The target is a virulence factor domain-containing protein from Gammaproteobacteria: MAKVKIRYWKNIPVSVHVTGETDKANVQLPKIYMVTVDAVATKTGLTGAGDYVAGFRAESIERDGEAQAIASAVIDELKEKYPPTWLREQRMLAGISAEIESRIEAESQ

The starting antibody Fv, numbered sequentially along its heavy (H:) and light (L:) chains, is: VH: QVQLVQSGAEVKKPGASVKVSCKASGYTFTDSAINWVRQAPGQGLEWIGWIFIEFDIMKYNEKFKGRVTMTRDTSISTAYMELSRLRSDDTAVYYCATYVEDDDHGPTYWGQGTLVTVSS VL: DIQMTQSPSSLSASVGDRVTITCKASQNIYDKLAWFQQKPGKAPKALIYSASKLASGVPSRFSGSGSGTDFTLTISSLQPEDFATYYCQQDYGIKSTFGQGTKLEIK

Predicted structure:
Amino acid sequence: MAKVKIRYWKNIPVSVHVTGETDKANVQLPKIYMVTVDAVATKTGLTGAGDYVAGFRAESIERDGEAQAIASAVIDELKEKYPPTWLREQRMLAGISAEIESRIEAESQ
Amino acid sequence: QVQLVQSGAEVKKPGASVKVSCKASGYTFTDSAINWVRQAPGQGLEWIGWIFIEFDIMKYNEKFKGRVTMTRDTSISTAYMELSRLRSDDTAVYYCATYVEDDDHGPTYWGQGTLVTVSS
Amino acid sequence: DIQMTQSPSSLSASVGDRVTITCKASQNIYDKLAWFQQKPGKAPKALIYSASKLASGVPSRFSGSGSGTDFTLTISSLQPEDFATYYCQQDYGIKSTFGQGTKLEIK
Repeated sequence: MAKVKIRYWKNIPVSVHVTGETDKANVQLPKIYMVTVDAVATKTGLTGAGDYVAGFRAESIERDGEAQAIASAVIDELKEKYPPTWLREQRMLAGISAEIESRIEAESQ
Repeated sequence: QVQLVQSGAEVKKPGASVKVSCKASGYTFTDSAINWVRQAPGQGLEWIGWIFIEFDIMKYNEKFKGRVTMTRDTSISTAYMELSRLRSDDTAVYYCATYVEDDDHGPTYWGQGTLVTVSS
Repeated sequence: DIQMTQSPSSLSASVGDRVTITCKASQNIYDKLAWFQQKPGKAPKALIYSASKLASGVPSRFSGSGSGTDFTLTISSLQPEDFATYYCQQDYGIKSTFGQGTKLEIK
């Protein structure tokens, strides 16, 4: 049994870290995922070091197999679950959300 | 315990470069950002930049335009800040600092500082 | 750039006094403000984060308040070890900035 740590920034996956009994694999998702994180962070004002770091979290699962093979499989599963169209939607929603919050603050003083 | 240990003091001539190291322990280095801050003698604190370790993402103060490079080596849990084309007004103590609490933007821990003296 | 202005620049006080130090931001930074203490020859030490949250291991005589543009650090009863320089830092903008510092001296 290998332990699989999937790292996210909020709901956006960014990397997979597999620790087996004798092997390890650390693989990042394609750059478009971190590009999306940067875009969302910017649009929602989470650009200071503390806020940026606070967005990261992890989920753990277990899988059988070699660490590299597991990491590749989990990456492929994540790419299917979170395709480029979903990433574009996340950037768009962040822009809408930031505009709504800005209007609310302006009205409340 | 979170600990940041920096490289020793350096004396440089104008026009040279300096590379300060910051070795982290007591937490997961790749889950963090490292801030670099300096303090000229008798002066306040000045932010240089930060690097998020896992993805090599960095933001920095435009004041250092083209002169600062932040890097890291995750195999030895060490961050680096290199400042080039040194001037006498770059004489300062250079600090690294990190956040360690994930839930609430927790407290920052600081290295001991590295004095860099730039003199002709 | 977000400017951080501390008041006062220096302050003389006695052990047991209540001390208030203020920090003003040039624009709304919400609660993205931290307070640090620095003694001569030492690295800064975190006191307060997120404007009002006490850092671990910091005595309860330290407190922070404020949001938006106006922030306050309060020391309710000064101890001998509290004579130091205090800095605020905003971490809202991409470019983080510090106040110029407040030196707290023994009267």

Nothing here comes from experiment; all structures and binding effects are computational predictions.

## Round 1

Quick check on H:D31→V + H:A33→N: gain, loss, or wash? A predicted loss. These CDR-H1 substitutions remove a charge and add a polar amide. Neither design docks reliably, so contacts cannot explain the result. The starting design remains the template.

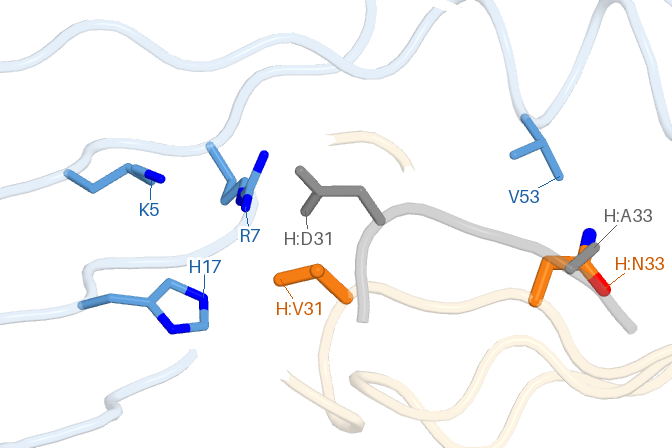
H:D31→V + H:A33→N near target K5, R7, H17 and V53, with old side chains gray, new ones orange and target residues blue. Dashes in these pictures mark polar contacts in a single prediction; some don't hold up in repeat predictions, and the text doesn't count them.

## Round 2

Does H:E54→D favour binding or disfavour it? Neither, the prediction suggests. This shortens an acidic side chain in CDR-H2, but the docking stays too uncertain to interpret. The template is unchanged.

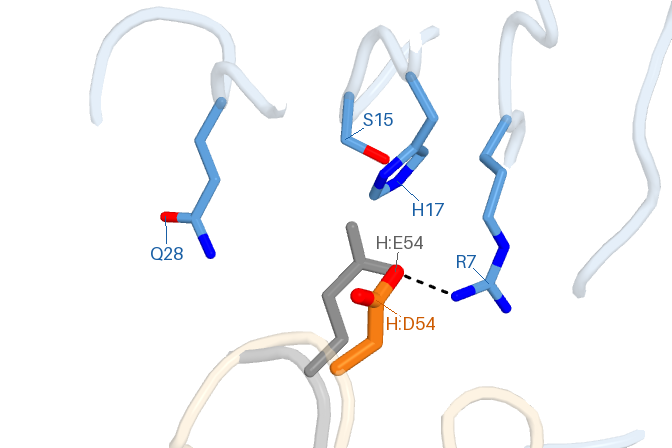
H:E54→D with target R7, S15, H17 and Q28.

## Round 3

If H:F52→Y were made, would binding suffer? No, it is predicted to improve. A credible pose emerges, in which this CDR-H2 tyrosine hydrogen-bonds to target R7 and rests against target V53 and F56. The added hydroxyl may help settle the docking, though the earlier contacts are too uncertain for comparison. This becomes the template.

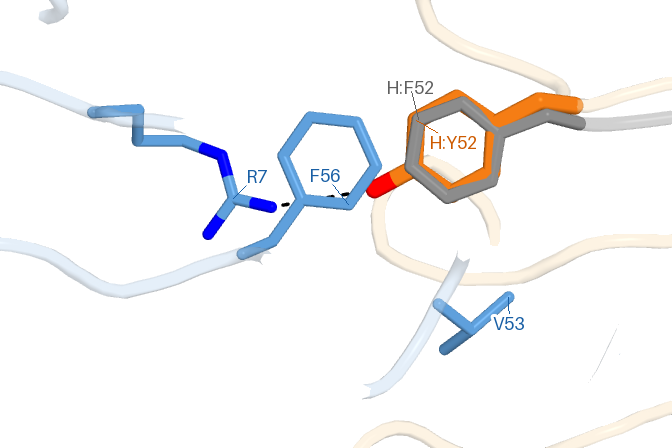
H:F52→Y with target R7, V53 and F56.

## Round 4

Is H:F55→I a gain, a loss, or a wash? A predicted wash. The CDR-H2 phenylalanine lies against target V14, S15, Q28, M34 and F56, mostly strand residues. Isoleucine keeps only V14 and F56, and H:E54 loses hydrogen bonds to target S15 and Q28. The remaining hydrophobic contact, with a new backbone hydrogen bond between L:Y92 and target G48, may be enough. H:F55 stays.

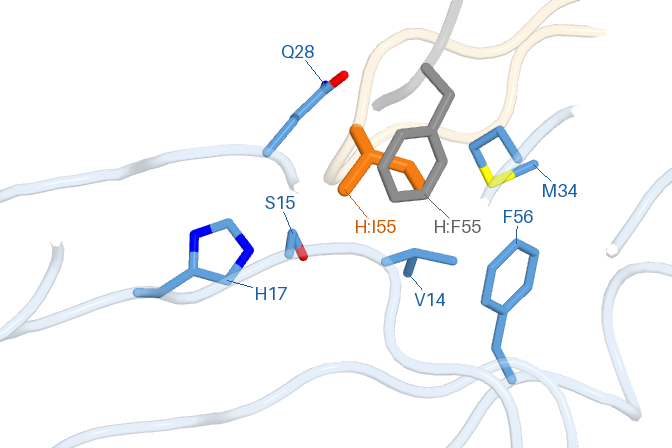
H:F55→I with target V14, S15, Q28, M34 and F56.

## Round 5

Does L:Y92→K favour binding or disfavour it? It strongly favours predicted binding. The CDR-L3 tyrosine only grazes the target loop at G45, T47 and G48. Lysine hydrogen-bonds to the G45 backbone and, through its own backbone, to T47, while H:H105 gains a bond to the target G50 backbone. A long, flexible donor probably suits this loop better than a rigid ring. The template takes the lysine.

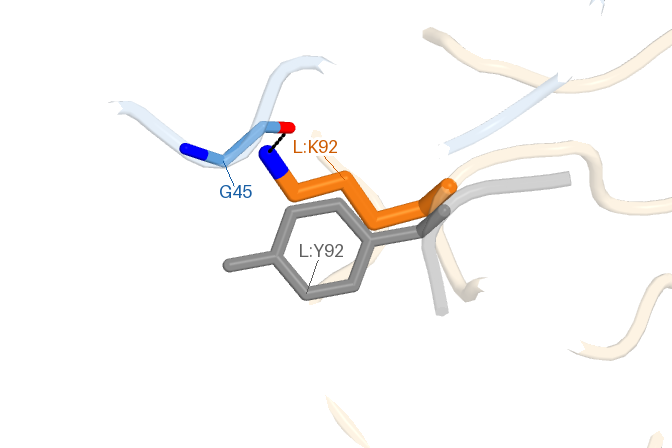
L:Y92→K with target G45.

## Round 6

If H:F55→W were made, would binding suffer? Yes, it is expected to. Tryptophan still meets target V14, Q28 and M34 but loses S15 and F56. The larger ring apparently cannot reach F56 as phenylalanine and isoleucine do. It is dropped.

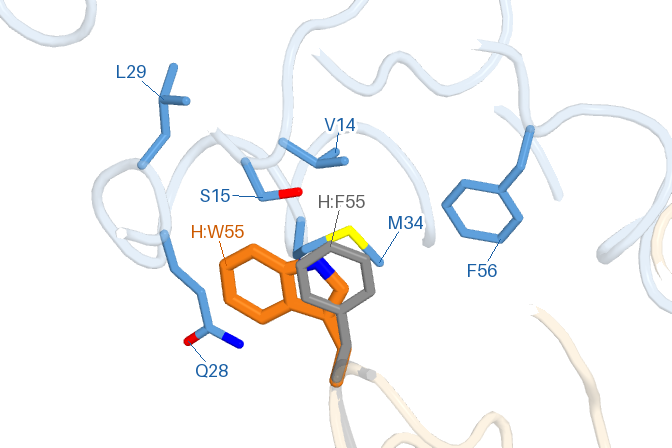
H:F55→W with target V14, S15, Q28, M34 and F56.

## Round 7

Quick check on H:A33→V: gain, loss, or wash? A computed loss. Alanine just brushes target V53, whereas valine sits firmly against it. H:H105 gains a hydrogen bond to the target D51 backbone, but H:F55 loses contact with target S15. The extra bulk may shift the fit, though the contacts give no clear explanation. Alanine stays.

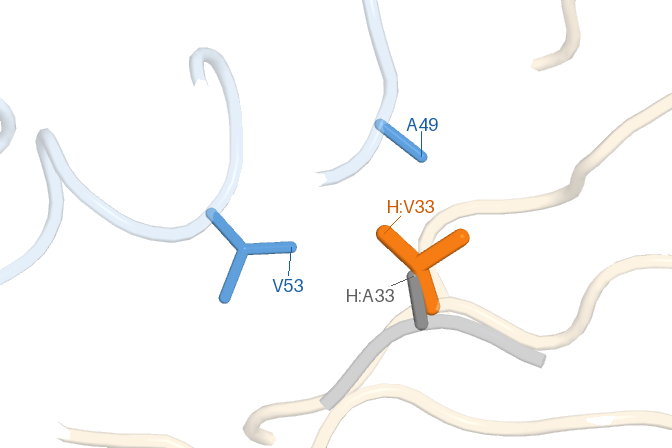
H:A33→V with target A49 and V53.

## Round 8

Does H:Y99→E favour binding or disfavour it? It disfavours predicted binding. The CDR-H3 tyrosine covers A49, G50 and V53 on a target helix, while glutamate reaches only A49. This nonpolar patch probably prefers a broad ring and offers a charge no partner. The template keeps tyrosine.

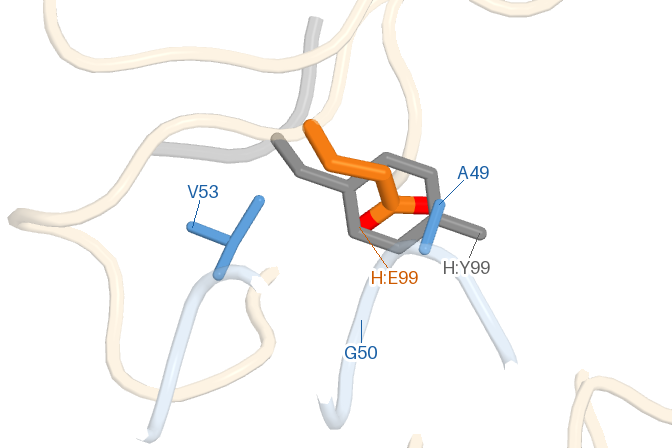
H:Y99→E with target A49, G50 and V53.

## Round 9

If H:I57→T + L:K95→P were made, would binding suffer? No, it is predicted to improve. In CDR-H2, isoleucine's contact with target M34 gives way to threonine touching and hydrogen-bonding to target Y52. H:Y52 also meets that tyrosine, and H:W50 gains contact with target G48 and a bond to the T47 backbone, although L:K92 loses its bond to T47.

Neither residue at L:95 in CDR-L3 holds a lasting target contact, but proline could stiffen the loop, so the credit cannot be assigned. Both join the template.

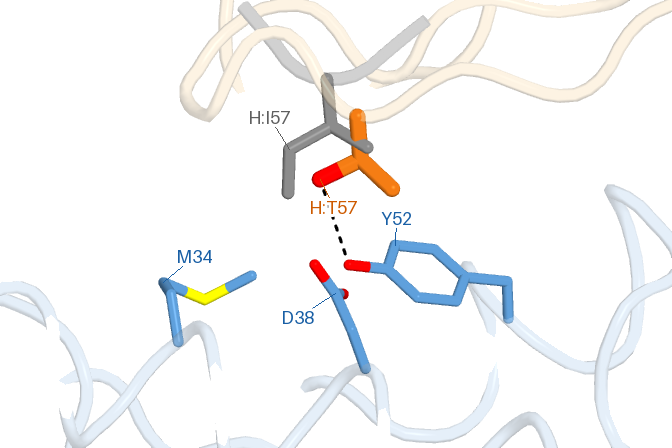
H:I57→T with target M34, D38 and Y52.

## Round 10

Is H:F55→D + H:Y99→A a gain, a loss, or a wash? A large predicted loss. Aspartate keeps target M34 and hydrogen-bonds to target Y52 but gives up V14, Q28 and F56. Alanine keeps target A49 but loses G50. H:K59 gains a salt bridge to target D38, while the bonds from H:E54 to target S15 and from L:K92 to target G45 disappear. Removing both rings probably uncovers too much nonpolar surface, though their shares cannot be separated. Neither substitution is kept.

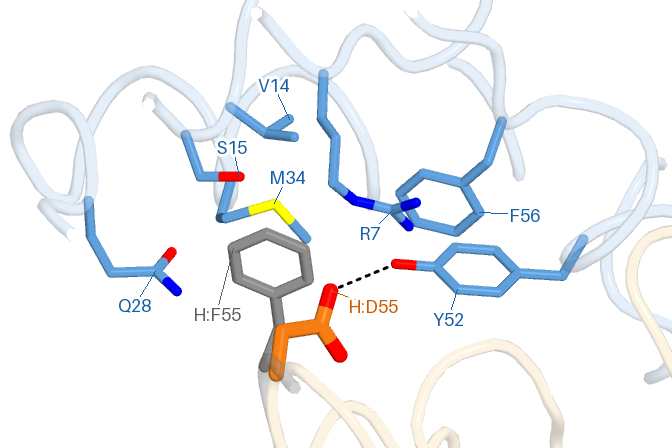
H:F55→D with target V14, Q28, M34, Y52 and F56.

## Round 11

Does H:Y52→L favour binding or disfavour it? Neither, by prediction. Leucine stays against target Y52 and F56 but loses V53 and the hydrogen bond to R7. H:T57 lets go of target Y52, while H:K59 forms a salt bridge with target D38, perhaps compensating. The hydroxyl thus seems dispensable in this template, which nevertheless retains tyrosine.

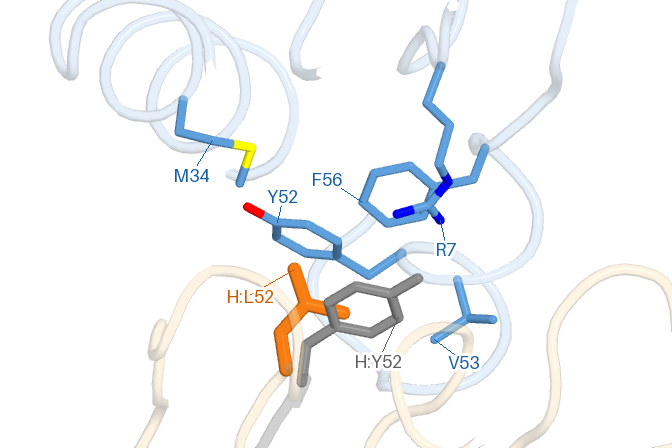
H:Y52→L with target R7, Y52, V53 and F56.

## Round 12

If H:E54→Q were made, would binding suffer? No, it is expected to hold steady. Glutamate forms a salt bridge with target R7 and hydrogen-bonds to S15, H17 and, through its backbone, Q28. Glutamine keeps only hydrogen bonds to R7 and S15, suggesting that polarity matters here more than charge. H:E54 stays.

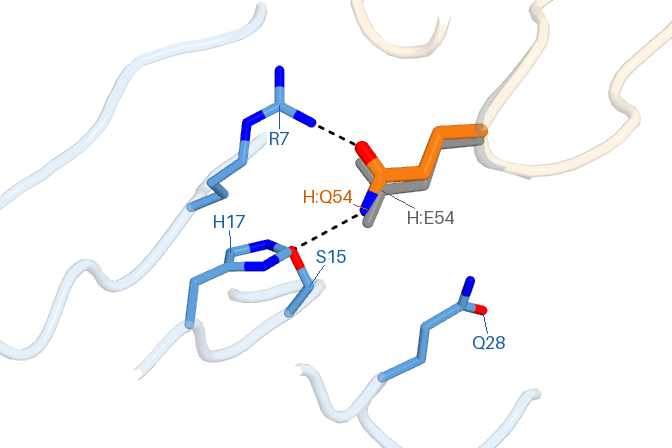
H:E54→Q with target R7, S15, H17 and Q28.

## Round 13

Quick check on H:D31→F + L:G93→S: gain, loss, or wash? A predicted gain. Aspartate's salt bridges to target K5 and R7 are replaced by a ring lying against R7 and H17. In CDR-L3, serine lightly touches target T47 where glycine had no stable contact, and H:W50 loses target G48. Exposed salt bridges often contribute little, and aromatic rings pair well with arginine and histidine, but either substitution could be responsible. Both enter the template.

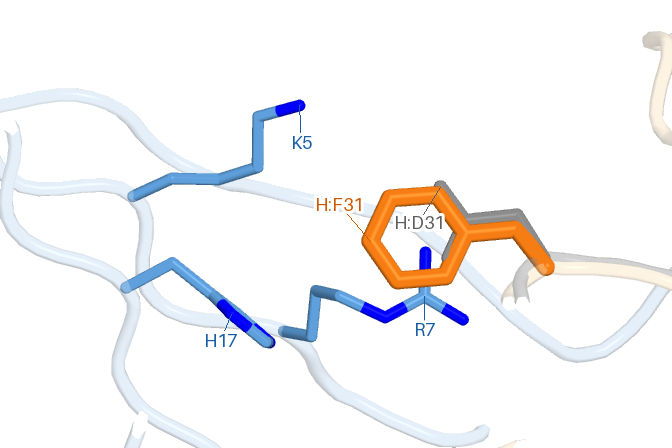
H:D31→F with target K5, R7 and H17.

## Round 14

Does L:I94→S favour binding or disfavour it? Neither, the modelling suggests. The CDR-L3 isoleucine leans on target T47, which serine scarcely reaches. H:W50 trades its bond to the T47 backbone for contact with target G48. Bulk at L:94 seems to matter little, and the template is unchanged.

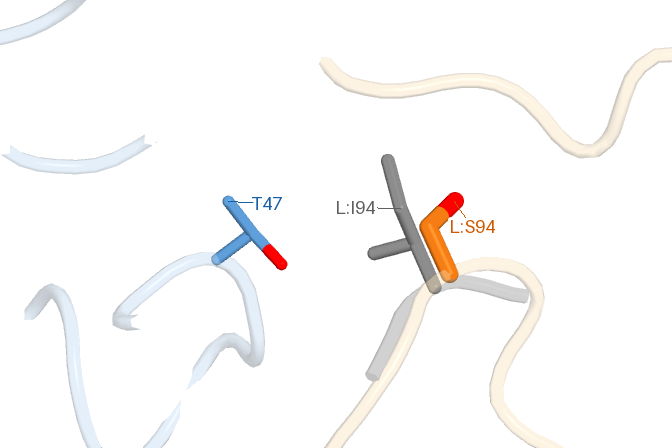
L:I94→S with target T47.

## Round 15

If H:F55→Y were made, would binding suffer? Yes, predicted binding weakens. Tyrosine adds a hydrogen bond to the target V14 backbone and keeps V14, Q28 and M34, but loses S15 and F56. H:W50 regains target G48, while H:E54 loses its bond to target H17. As with tryptophan and aspartate, a poorer outcome accompanies losing F56, suggesting that this contact matters. Phenylalanine stays.

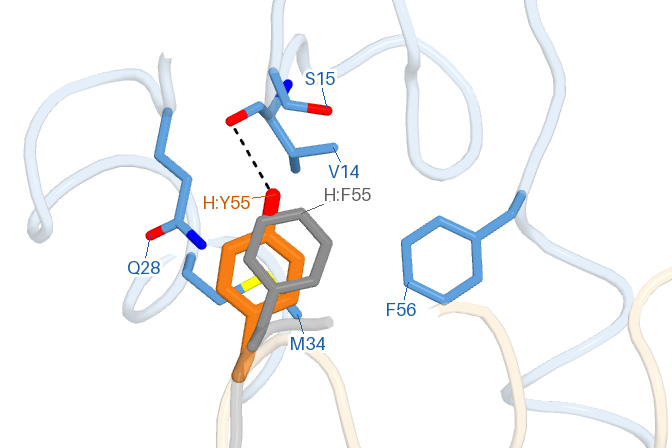
H:F55→Y with target V14, S15, Q28, M34 and F56.

## Round 16

Is L:K92→R a gain, a loss, or a wash? A computed wash. Arginine preserves the hydrogen bond to the target G45 backbone and also lies against that residue. Either long, positive donor seems to serve, and lysine stays.

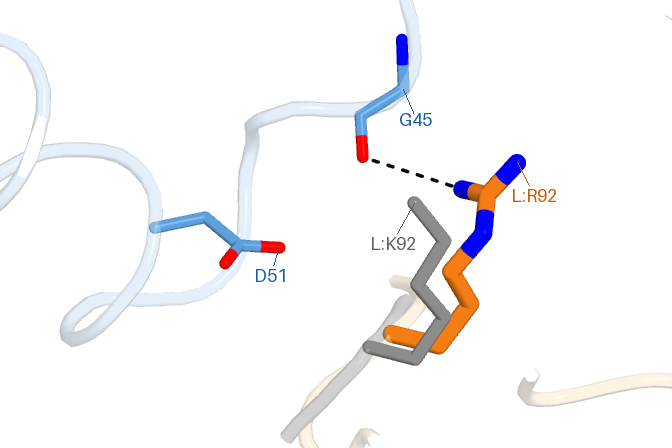
L:K92→R with target G45 and D51.

## What the target wants

The best design comes from round 13 and carries H:D31→F + H:F52→Y + H:I57→T + L:Y92→K + L:G93→S + L:K95→P. It docks confidently and is predicted to bind far better than the start.

Its sequence is: VH: QVQLVQSGAEVKKPGASVKVSCKASGYTFTFSAINWVRQAPGQGLEWIGWIYIEFDTMKYNEKFKGRVTMTRDTSISTAYMELSRLRSDDTAVYYCATYVEDDDHGPTYWGQGTLVTVSS VL: DIQMTQSPSSLSASVGDRVTITCKASQNIYDKLAWFQQKPGKAPKALIYSASKLASGVPSRFSGSGSGTDFTLTISSLQPEDFATYYCQQDKSIPSTFGQGTKLEIK

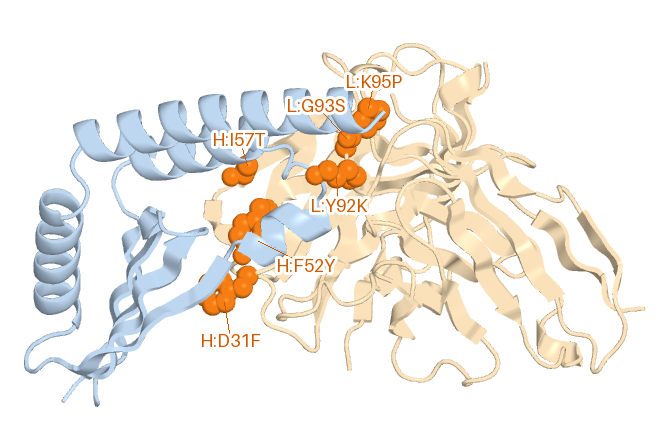
The final complex, with the target pale blue, the binder pale orange and side chains that differ from the start as orange spheres.

On the target's strands, the predictions favour phenylalanine or isoleucine at H:55 to reach V14 and F56, and glutamate or glutamine at H:54 to bond with R7 and S15. Tyrosine or leucine at H:52 covers target Y52 and F56. H:F31 against target R7 and H17, and H:T57 against target Y52, also appear suitable, though each arrives with a second substitution.

Along the target's G45–A54 loop and helix, the predictions favour lysine or arginine at L:92 for the G45 backbone, a ring at H:99 over A49 and G50, and a small residue at H:33. Positions never varied complete the interface: H:W50 and L:D91 bond to target backbone here, L:K32 and H:H105 engage target D51, and H:E101 pairs with target R7.

The predictions argue against larger or more polar side chains at H:55, glutamate at H:99, valine at H:33 and a return to tyrosine at L:92. An extra hydrogen bond is not expected to help if it displaces a well-fitted hydrophobic contact.